Client: The target is the small CPxCG-related zinc finger protein from Halobacteria: MNCPHCQTPLLRFPVADEWRPHLPEDSPGAAICPTCLTLEPDPDPPSTTPDFGEIGEPFPEGEAAVPMAVAIGLLDSLALNRAEISELFAAVEEAGTDPLLVLDRLATTGGVDSRVDLQGRRQQLEQLLE

The starting antibody Fv, numbered sequentially along each chain, is: VH: EVQLVESGGGLVQPGKSLKLSCEASGFTVDYYHMHWVRQAPGRGLESVAYIRKYSDEIKYADAVKGRFTVSRDNAKNLLFLQMNILKSEDTAMYYCARAYSYLDYWGQGTMVTVSS VL: DIQMTQSPSSLPASLGDRVTINCQASQDSLADINWYQQKPGKAPKLLIYYYSNLKDGVPSRFSGSGSGRDSSFTISSLESEDIGSYYCQQGDEGLATFGPGTKLEIK

Folding the sequences together gives this model.
Amino acid sequence: MNCPHCQTPLLRFPVADEWRPHLPEDSPGAAICPTCLTLEPDPDPPSTTPDFGEIGEPFPEGEAAVPMAVAIGLLDSLALNRAEISELFAAVEEAGTDPLLVLDRLATTGGVDSRVDLQGRRQQLEQLLE
Amino acid sequence: EVQLVESGGGLVQPGKSLKLSCEASGFTVDYYHMHWVRQAPGRGLESVAYIRKYSDEIKYADAVKGRFTVSRDNAKNLLFLQMNILKSEDTAMYYCARAYSYLDYWGQGTMVTVSS
Amino acid sequence: DIQMTQSPSSLPASLGDRVTINCQASQDSLADINWYQQKPGKAPKLLIYYYSNLKDGVPSRFSGSGSGRDSSFTISSLESEDIGSYYCQQGDEGLATFGPGTKLEIK
Repeated sequence: MNCPHCQTPLLRFPVADEWRPHLPEDSPGAAICPTCLTLEPDPDPPSTTPDFGEIGEPFPEGEAAVPMAVAIGLLDSLALNRAEISELFAAVEEAGTDPLLVLDRLATTGGVDSRVDLQGRRQQLEQLLE
Repeated sequence: EVQLVESGGGLVQPGKSLKLSCEASGFTVDYYHMHWVRQAPGRGLESVAYIRKYSDEIKYADAVKGRFTVSRDNAKNLLFLQMNILKSEDTAMYYCARAYSYLDYWGQGTMVTVSS
Repeated sequence: DIQMTQSPSSLPASLGDRVTINCQASQDSLADINWYQQKPGKAPKLLIYYYSNLKDGVPSRFSGSGSGRDSSFTISSLESEDIGSYYCQQGDEGLATFGPGTKLEIK
């Protein structure tokens, strides 16, 4: 419902079966804070995806949106979530979006105040992924 | 409510075996990375073993490789640590802990004492 | 193999003091540093993840900072309940690596 850190409304979305294992409790949905990018599992998600443009212009739409949102939420730990992030980023790339570029642009766009350093994460991911 | 309860500790002679159990409640053990971490009396924390969520990918600290085996029973929501060929330096409090992104919940620990 | 150092190893302090504990990994790593409290006779408890993010329910007098292989942990005004040991931890893929700990004593 609301972000536990920002207390703003979360963007709630359904998650396709193939991505559910990347969420706590194999959740059928998730919710992302448009300000701090915190991701929460949502056991009763809406049937349709929200306007992810509320996060900001750099955030992708279409088939890339959900895997990108889940991957961003997993940035809390590269050490434990590296494999999941890599798989999600591959899906983002197949949908025509450069996920590292999205991180770069979100890191420099006002209105986003992530709880992890997106630019630092982008640099780390460049070294860890292929 | 998330809880982890370790059991199976006790006094054992060197060279013998023990099997520790960790019972999880409030979450599904298969959906999280699970860790065994130990602490010798008066000493710091030392990672022992790790099992990856949804997977049989397992890692062991060098000190226990070949002697300890981690496993889980998802139907009963249990994590195990089989400890073989125990040595005096294995004497410690053994904790299980879960992680999705960080080690956010720990059990109370079970004490293992290896002494002749 | 990553090794962690912490300083100081023992920290006697008075109530109300500002205390700082430093932590360093032996090499530059892409993994983050987290901080744990262990009160006497209790299991460890996560306080801070990713250098500076407080876990829900952790009092605001606790804070952390750092990047890369360096982190500092601060208690802004020491309270009697803060007695215990404090550990930094860096996660590699799989096994966690803990610092040697800092024993905080109030006097």

Consultant: Every structure and binding effect here is a computed prediction, untested at the bench.

Client: What happens with heavy Y100N and light D56R?

Consultant: They are predicted to impair binding severely, leaving no reliable pose. In CDR-H3, heavy Tyr100 hydrogen-bonds to the backbone of target His22 and Leu23 and rests against Leu23, Pro24 and Leu74. Light Asp56 only grazes the target, so losing the ring is the likelier cause.

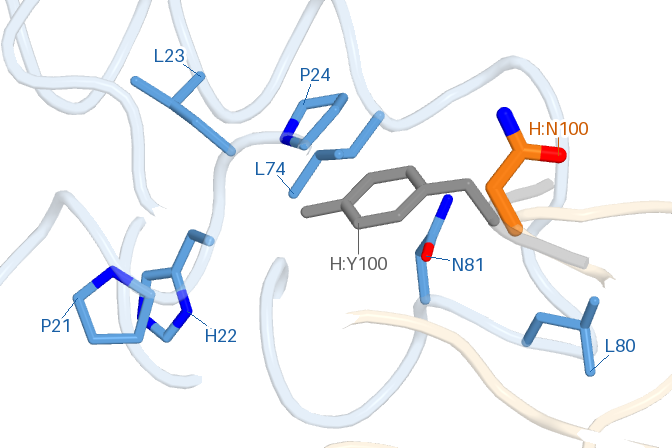
Heavy Y100N overlaid on the starting pose near target His22, Leu23, Pro24 and Leu74, with the old side chain gray, the new orange and target residues blue. The close-ups each come from a single predicted structure, whose polar contacts are dashed; some don't hold up in repeat predictions, and the text doesn't count them.

Client: Heavy Y102P with light D92A?

Consultant: Expected affinity drops sharply, with no dependable pose. Heavy Tyr102 merely brushes target Asp76 and Leu80, and light Asp92 target Ala79, so contacts explain little. Proline may distort CDR-H3.

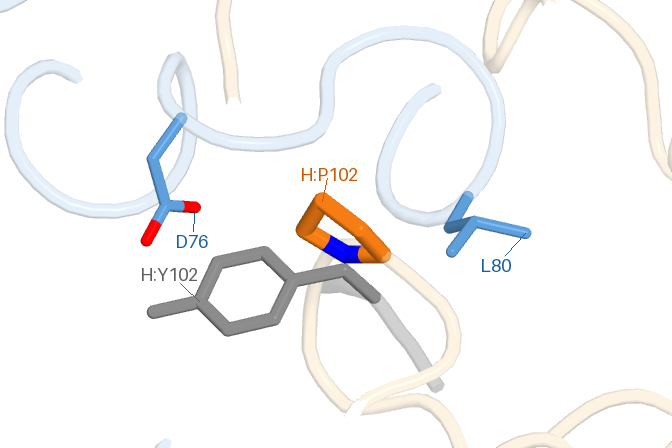
Heavy Y102P beside target Asp76 and Leu80.

Client: And heavy A99E alone?

Consultant: This variant is predicted to bind far more weakly, and its placement is uncertain. Heavy Ala99 just reaches target Leu80; a larger, charged residue may not fit these surroundings.

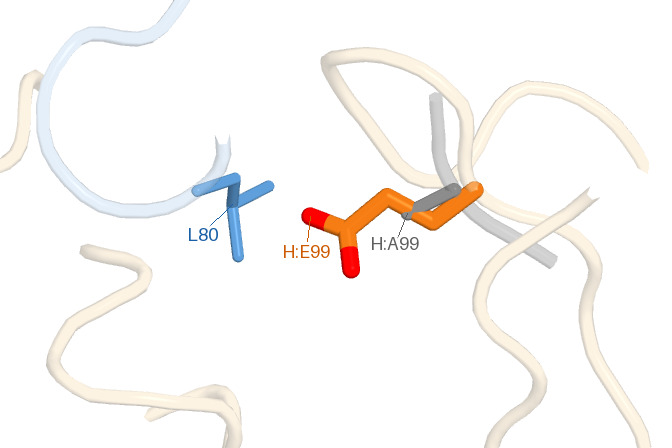
Heavy A99E near target Leu80.

Client: What about heavy Y31G with light G91N?

Consultant: Together they are predicted to improve binding, and this variant becomes the incumbent. Heavy Tyr31, in CDR-H1, lies against target Glu25 and Asp26, whereas glycine forms a backbone-to-backbone hydrogen bond with Glu25, perhaps by allowing a closer approach. Light 91 goes from skimming target Ala79 to packing against Leu80. Heavy Lys53 also switches its salt bridge from target Glu84 to Asp26. Neither mutation can take sole credit.

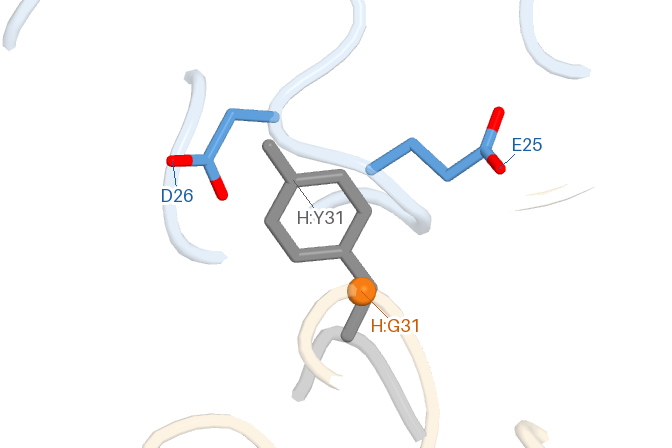
Heavy Y31G beside target Glu25 and Asp26.

Client: What does heavy A99E do on this background?

Consultant: Here it is expected to enhance affinity, and it joins the incumbent. Glutamate packs against target Leu80, which alanine hardly reaches. Heavy Lys53 regains target Glu84, although heavy Gly31 loses its backbone bond. The preceding mutations may have made room for the longer side chain.

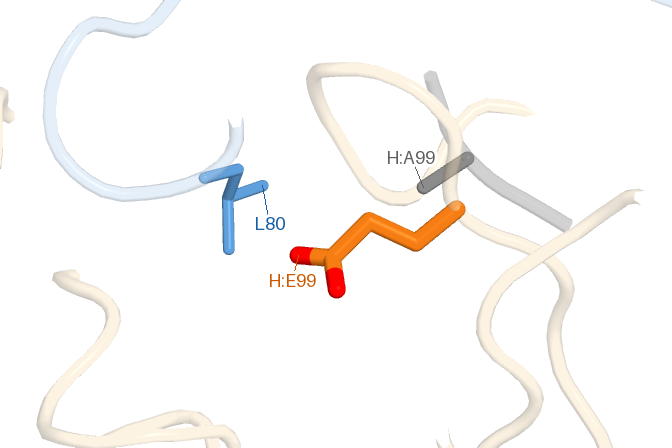
Heavy A99E and target Leu80.

Client: Heavy Y100F with light N91W?

Consultant: The pair is predicted to impair binding drastically, and no clear pose emerges. Phenylalanine lacks the hydroxyl that heavy Tyr100 can offer the backbone of target His22 and Leu23. Tryptophan may also crowd target Leu80, where light Asn91 sits.

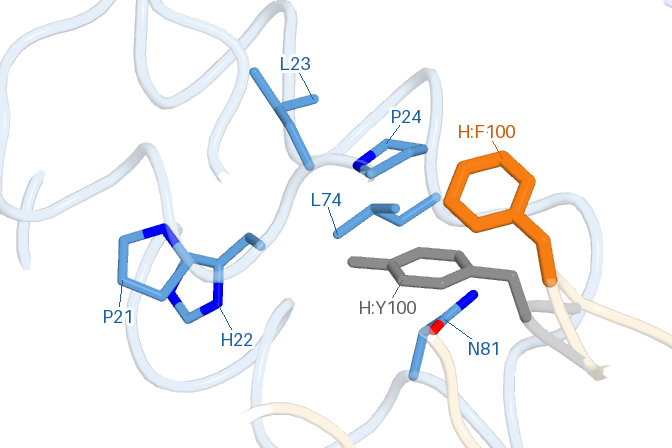
Heavy Y100F near target His22, Leu23 and Pro24.

Client: Heavy T28D with light N53D?

Consultant: Much weaker binding is predicted, without a trustworthy pose. Heavy Thr28 hydrogen-bonds to target Glu25, which an aspartate would probably repel. Light Asn53 hydrogen-bonds to the backbone of target Arg115, and aspartate lacks its amide donor. Either could be responsible.

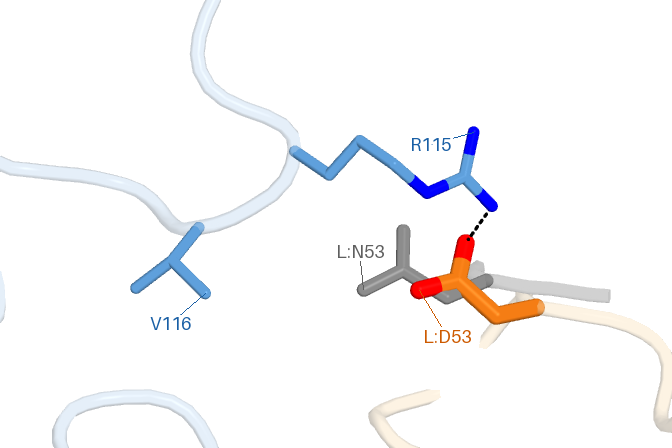
Light N53D beside target Arg115 and Val116.

Client: How does light N53R fare?

Consultant: It is expected to reduce affinity. Arginine still lies against target Arg115 but loses the backbone hydrogen bond, and light Tyr50 loses its packing there too. A neutral amide seems to suit this spot.

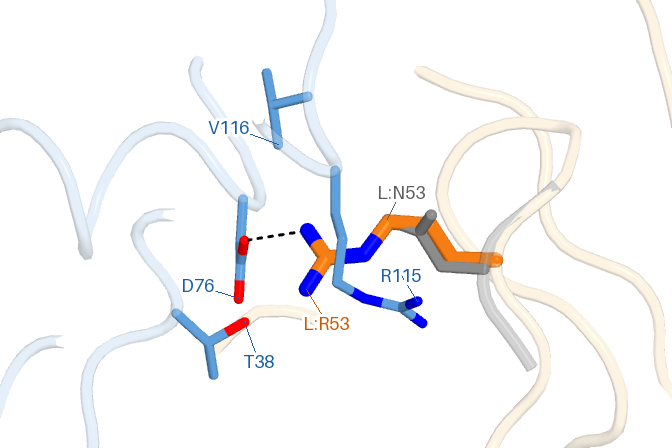
Light N53R near target Asp76, Arg115 and Val116.

Client: And heavy R52Y?

Consultant: Binding is predicted to be greatly impaired, with no settled pose. Heavy Arg52, in CDR-H2, forms a salt bridge with target Glu84. Neutral tyrosine cannot, which suggests this pairing anchors the antibody.

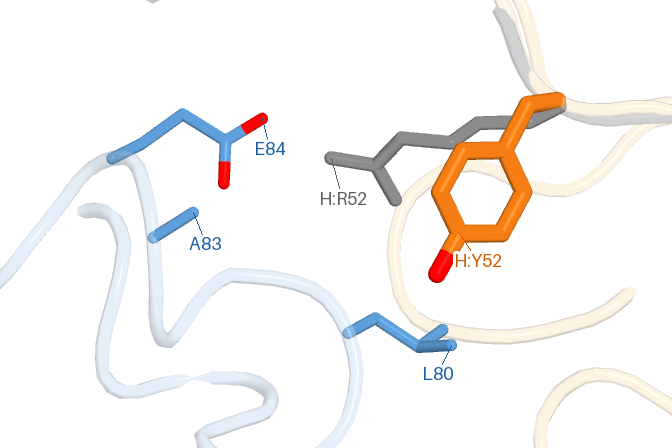
Heavy R52Y overlaid on the incumbent's pose near target Leu80 and Glu84.

Client: Heavy Y54G with heavy S101M?

Consultant: This variant is predicted to bind more tightly and takes over as incumbent. Heavy 54 gives up a hydrogen bond to target Asp26 and keeps no steady contact. Heavy 101 trades a hydrogen bond to target Asn81 for packing against Leu74, Asp76 and Ser77. Heavy Gly31 recovers its backbone bond, while heavy Tyr100 loses its bonds to the target backbone. Methionine's flexible, nonpolar chain plausibly fills space that serine leaves open, but its contribution is not isolated.

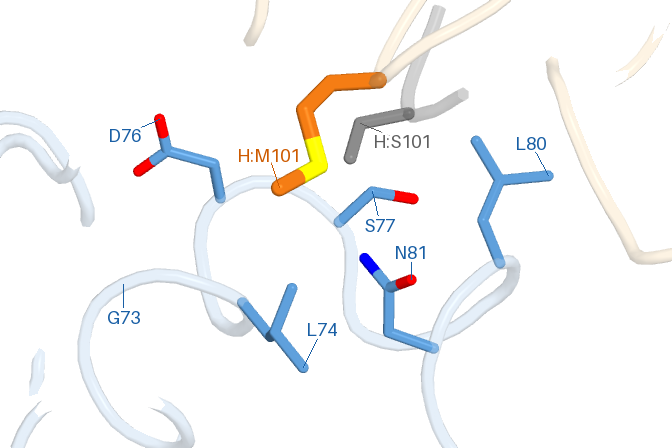
Heavy S101M among target Leu74, Asp76, Ser77 and Asn81.

Client: What of heavy Y32W with light D32E?

Consultant: Expected affinity falls. Tryptophan keeps the packing on target Pro24 and Glu25 and adds a hydrogen bond to Glu25. Glutamate keeps the salt bridge to target Arg121, packs against Asp76 and Ser77, and hydrogen-bonds to Ser77 and the Leu78 backbone. These added contacts leave the decline unexplained.

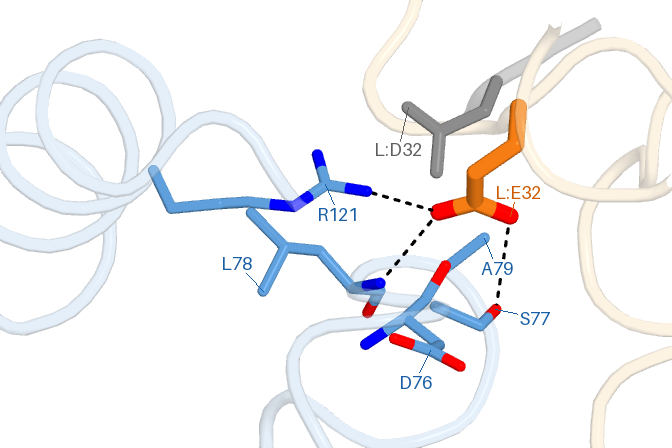
Light D32E near target Asp76, Ser77, Leu78 and Arg121.

Client: Heavy G31R with heavy R52K?

Consultant: They are predicted to impair binding heavily, leaving the pose unresolved. Bulk at heavy 31 may disrupt glycine's backbone bond to target Glu25. Lysine keeps the charge at heavy 52 but may not reach target Glu84 as arginine does.

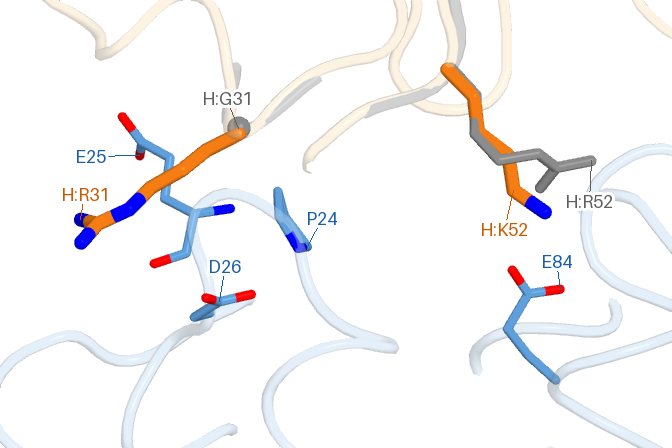
Heavy G31R and R52K overlaid on the incumbent's pose near target Glu25, Asp26 and Glu84.

Client: And heavy E99W?

Consultant: It is predicted to bind more weakly. Tryptophan packs against target Leu80, as glutamate does, but light Asn91 loses that residue and light Leu30 loses target Arg82. The large ring may displace the light chain.

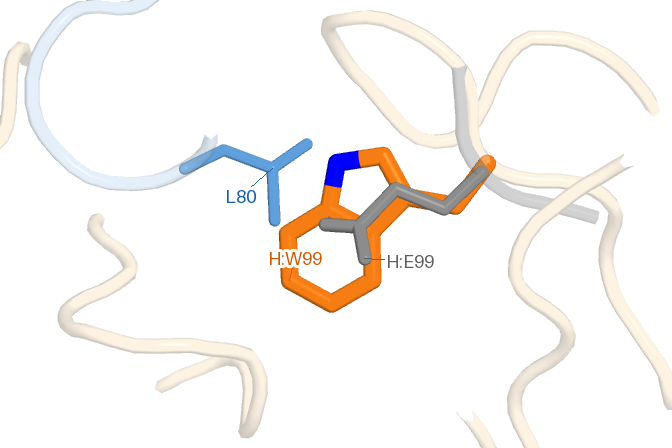
Heavy E99W beside target Leu80.

Client: Heavy G31R with heavy Y100M?

Consultant: A steep reduction in affinity is expected, with no convincing pose. Heavy Gly31's backbone bond to target Glu25 is again at stake, and the ring resting on target Pro24 is gone. Every replacement of heavy Tyr100 fares badly in the predictions, though always alongside another mutation.

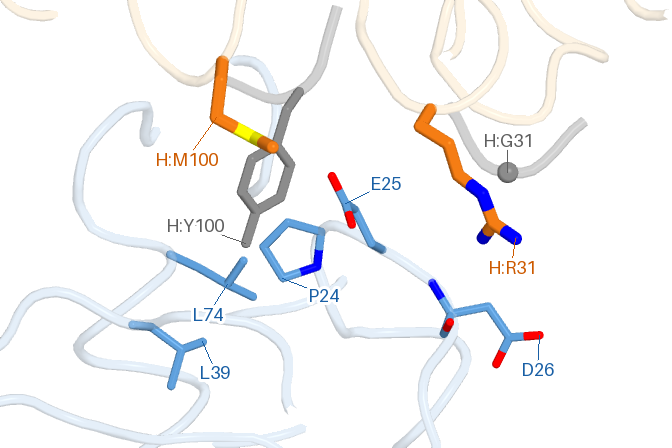
Heavy Y100M and G31R near target Pro24, Glu25 and Leu74.

Client: What does light D32S do?

Consultant: It is predicted to impair binding. Serine cannot form aspartate's salt bridge and only grazes target Arg121 and Asp76, while light Leu30 slips off target Ala79 and Arg82. The negative charge appears to matter.

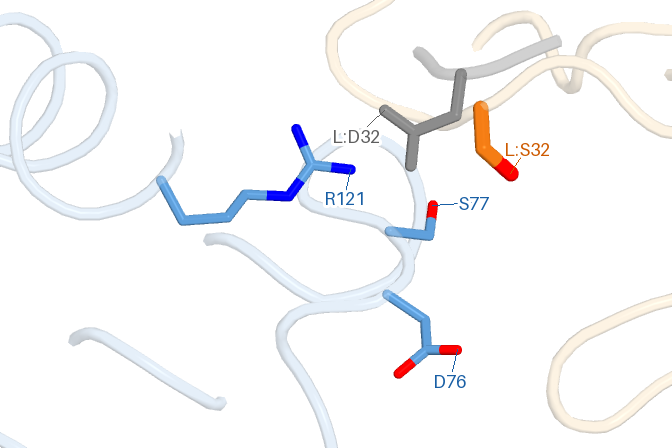
Light D32S near target Asp76, Ser77 and Arg121.

Client: Heavy G31Y with light S29K?

Consultant: Predicted binding is far weaker. Tyrosine packs against target Glu25 and Asp26 again, at the cost of the backbone bond. Light 29 goes from brushing target Gln124 to hydrogen-bonding with Arg82 through its backbone, but neighboring light Leu30 loses target Ala79 and Arg82. Either mutation could contribute.

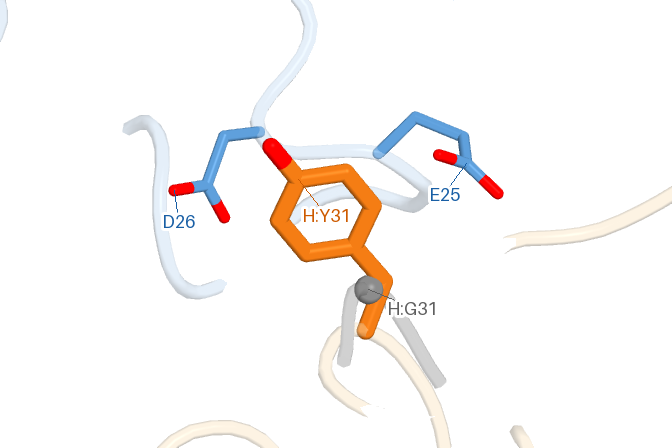
Heavy G31Y beside target Glu25 and Asp26.

Client: And light Y49F?

Consultant: Affinity is expected to stay about the same, so the incumbent stands. This framework residue exchanges a hydrogen bond to target Arg115 for packing against it, suggesting the hydroxyl is dispensable.

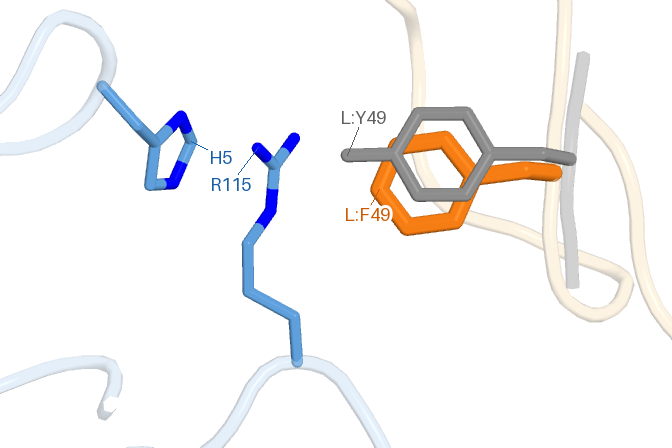
Light Y49F near target His5 and Arg115.

Client: Which design is best overall, and what does this target want?

Consultant: The best carries heavy Y31G, Y54G, A99E and S101M with light G91N, and is predicted to bind far more tightly than the start: VH: EVQLVESGGGLVQPGKSLKLSCEASGFTVDGYHMHWVRQAPGRGLESVAYIRKGSDEIKYADAVKGRFTVSRDNAKNLLFLQMNILKSEDTAMYYCAREYMYLDYWGQGTMVTVSS VL: DIQMTQSPSSLPASLGDRVTINCQASQDSLADINWYQQKPGKAPKLLIYYYSNLKDGVPSRFSGSGSGRDSSFTISSLESEDIGSYYCQQNDEGLATFGPGTKLEIK

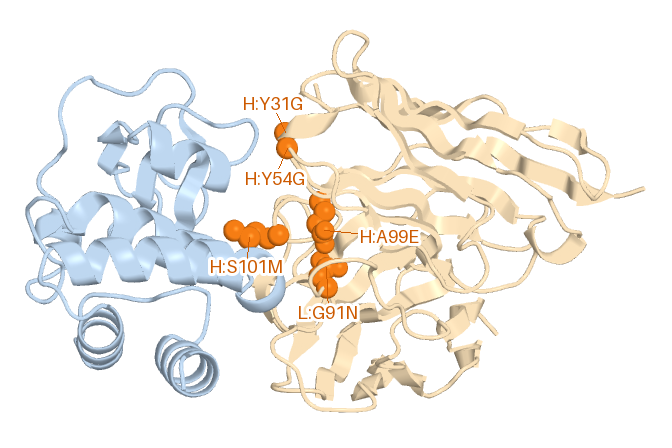
The final complex, with the target pale blue, the binder pale orange and side chains that differ from the start as orange spheres.

The predictions favor opposite charges at the key sites: heavy Arg52 for target Glu84, and light Asp32 for target Arg121. Along target Pro24 and Glu25, they favor a hydrogen-bonding threonine at heavy 28, glycine at heavy 31, and tyrosines at heavy 32 and 100.

From target Leu74 to Leu80, they favor moderately sized side chains that pack: heavy Met101, light Asn91 and, depending on background, heavy Glu99. Light Leu30 supplies nonpolar contact with target Ala79 and Arg82. Target Arg115 suits a neutral amide at light 53 and either tyrosine or phenylalanine at light 49.

They disfavor tryptophan beside target Leu80, arginine facing target Arg115 and, less certainly, bulk at heavy 31 or an acid at heavy 28. Extra contacts alone are no guarantee of tighter predicted binding.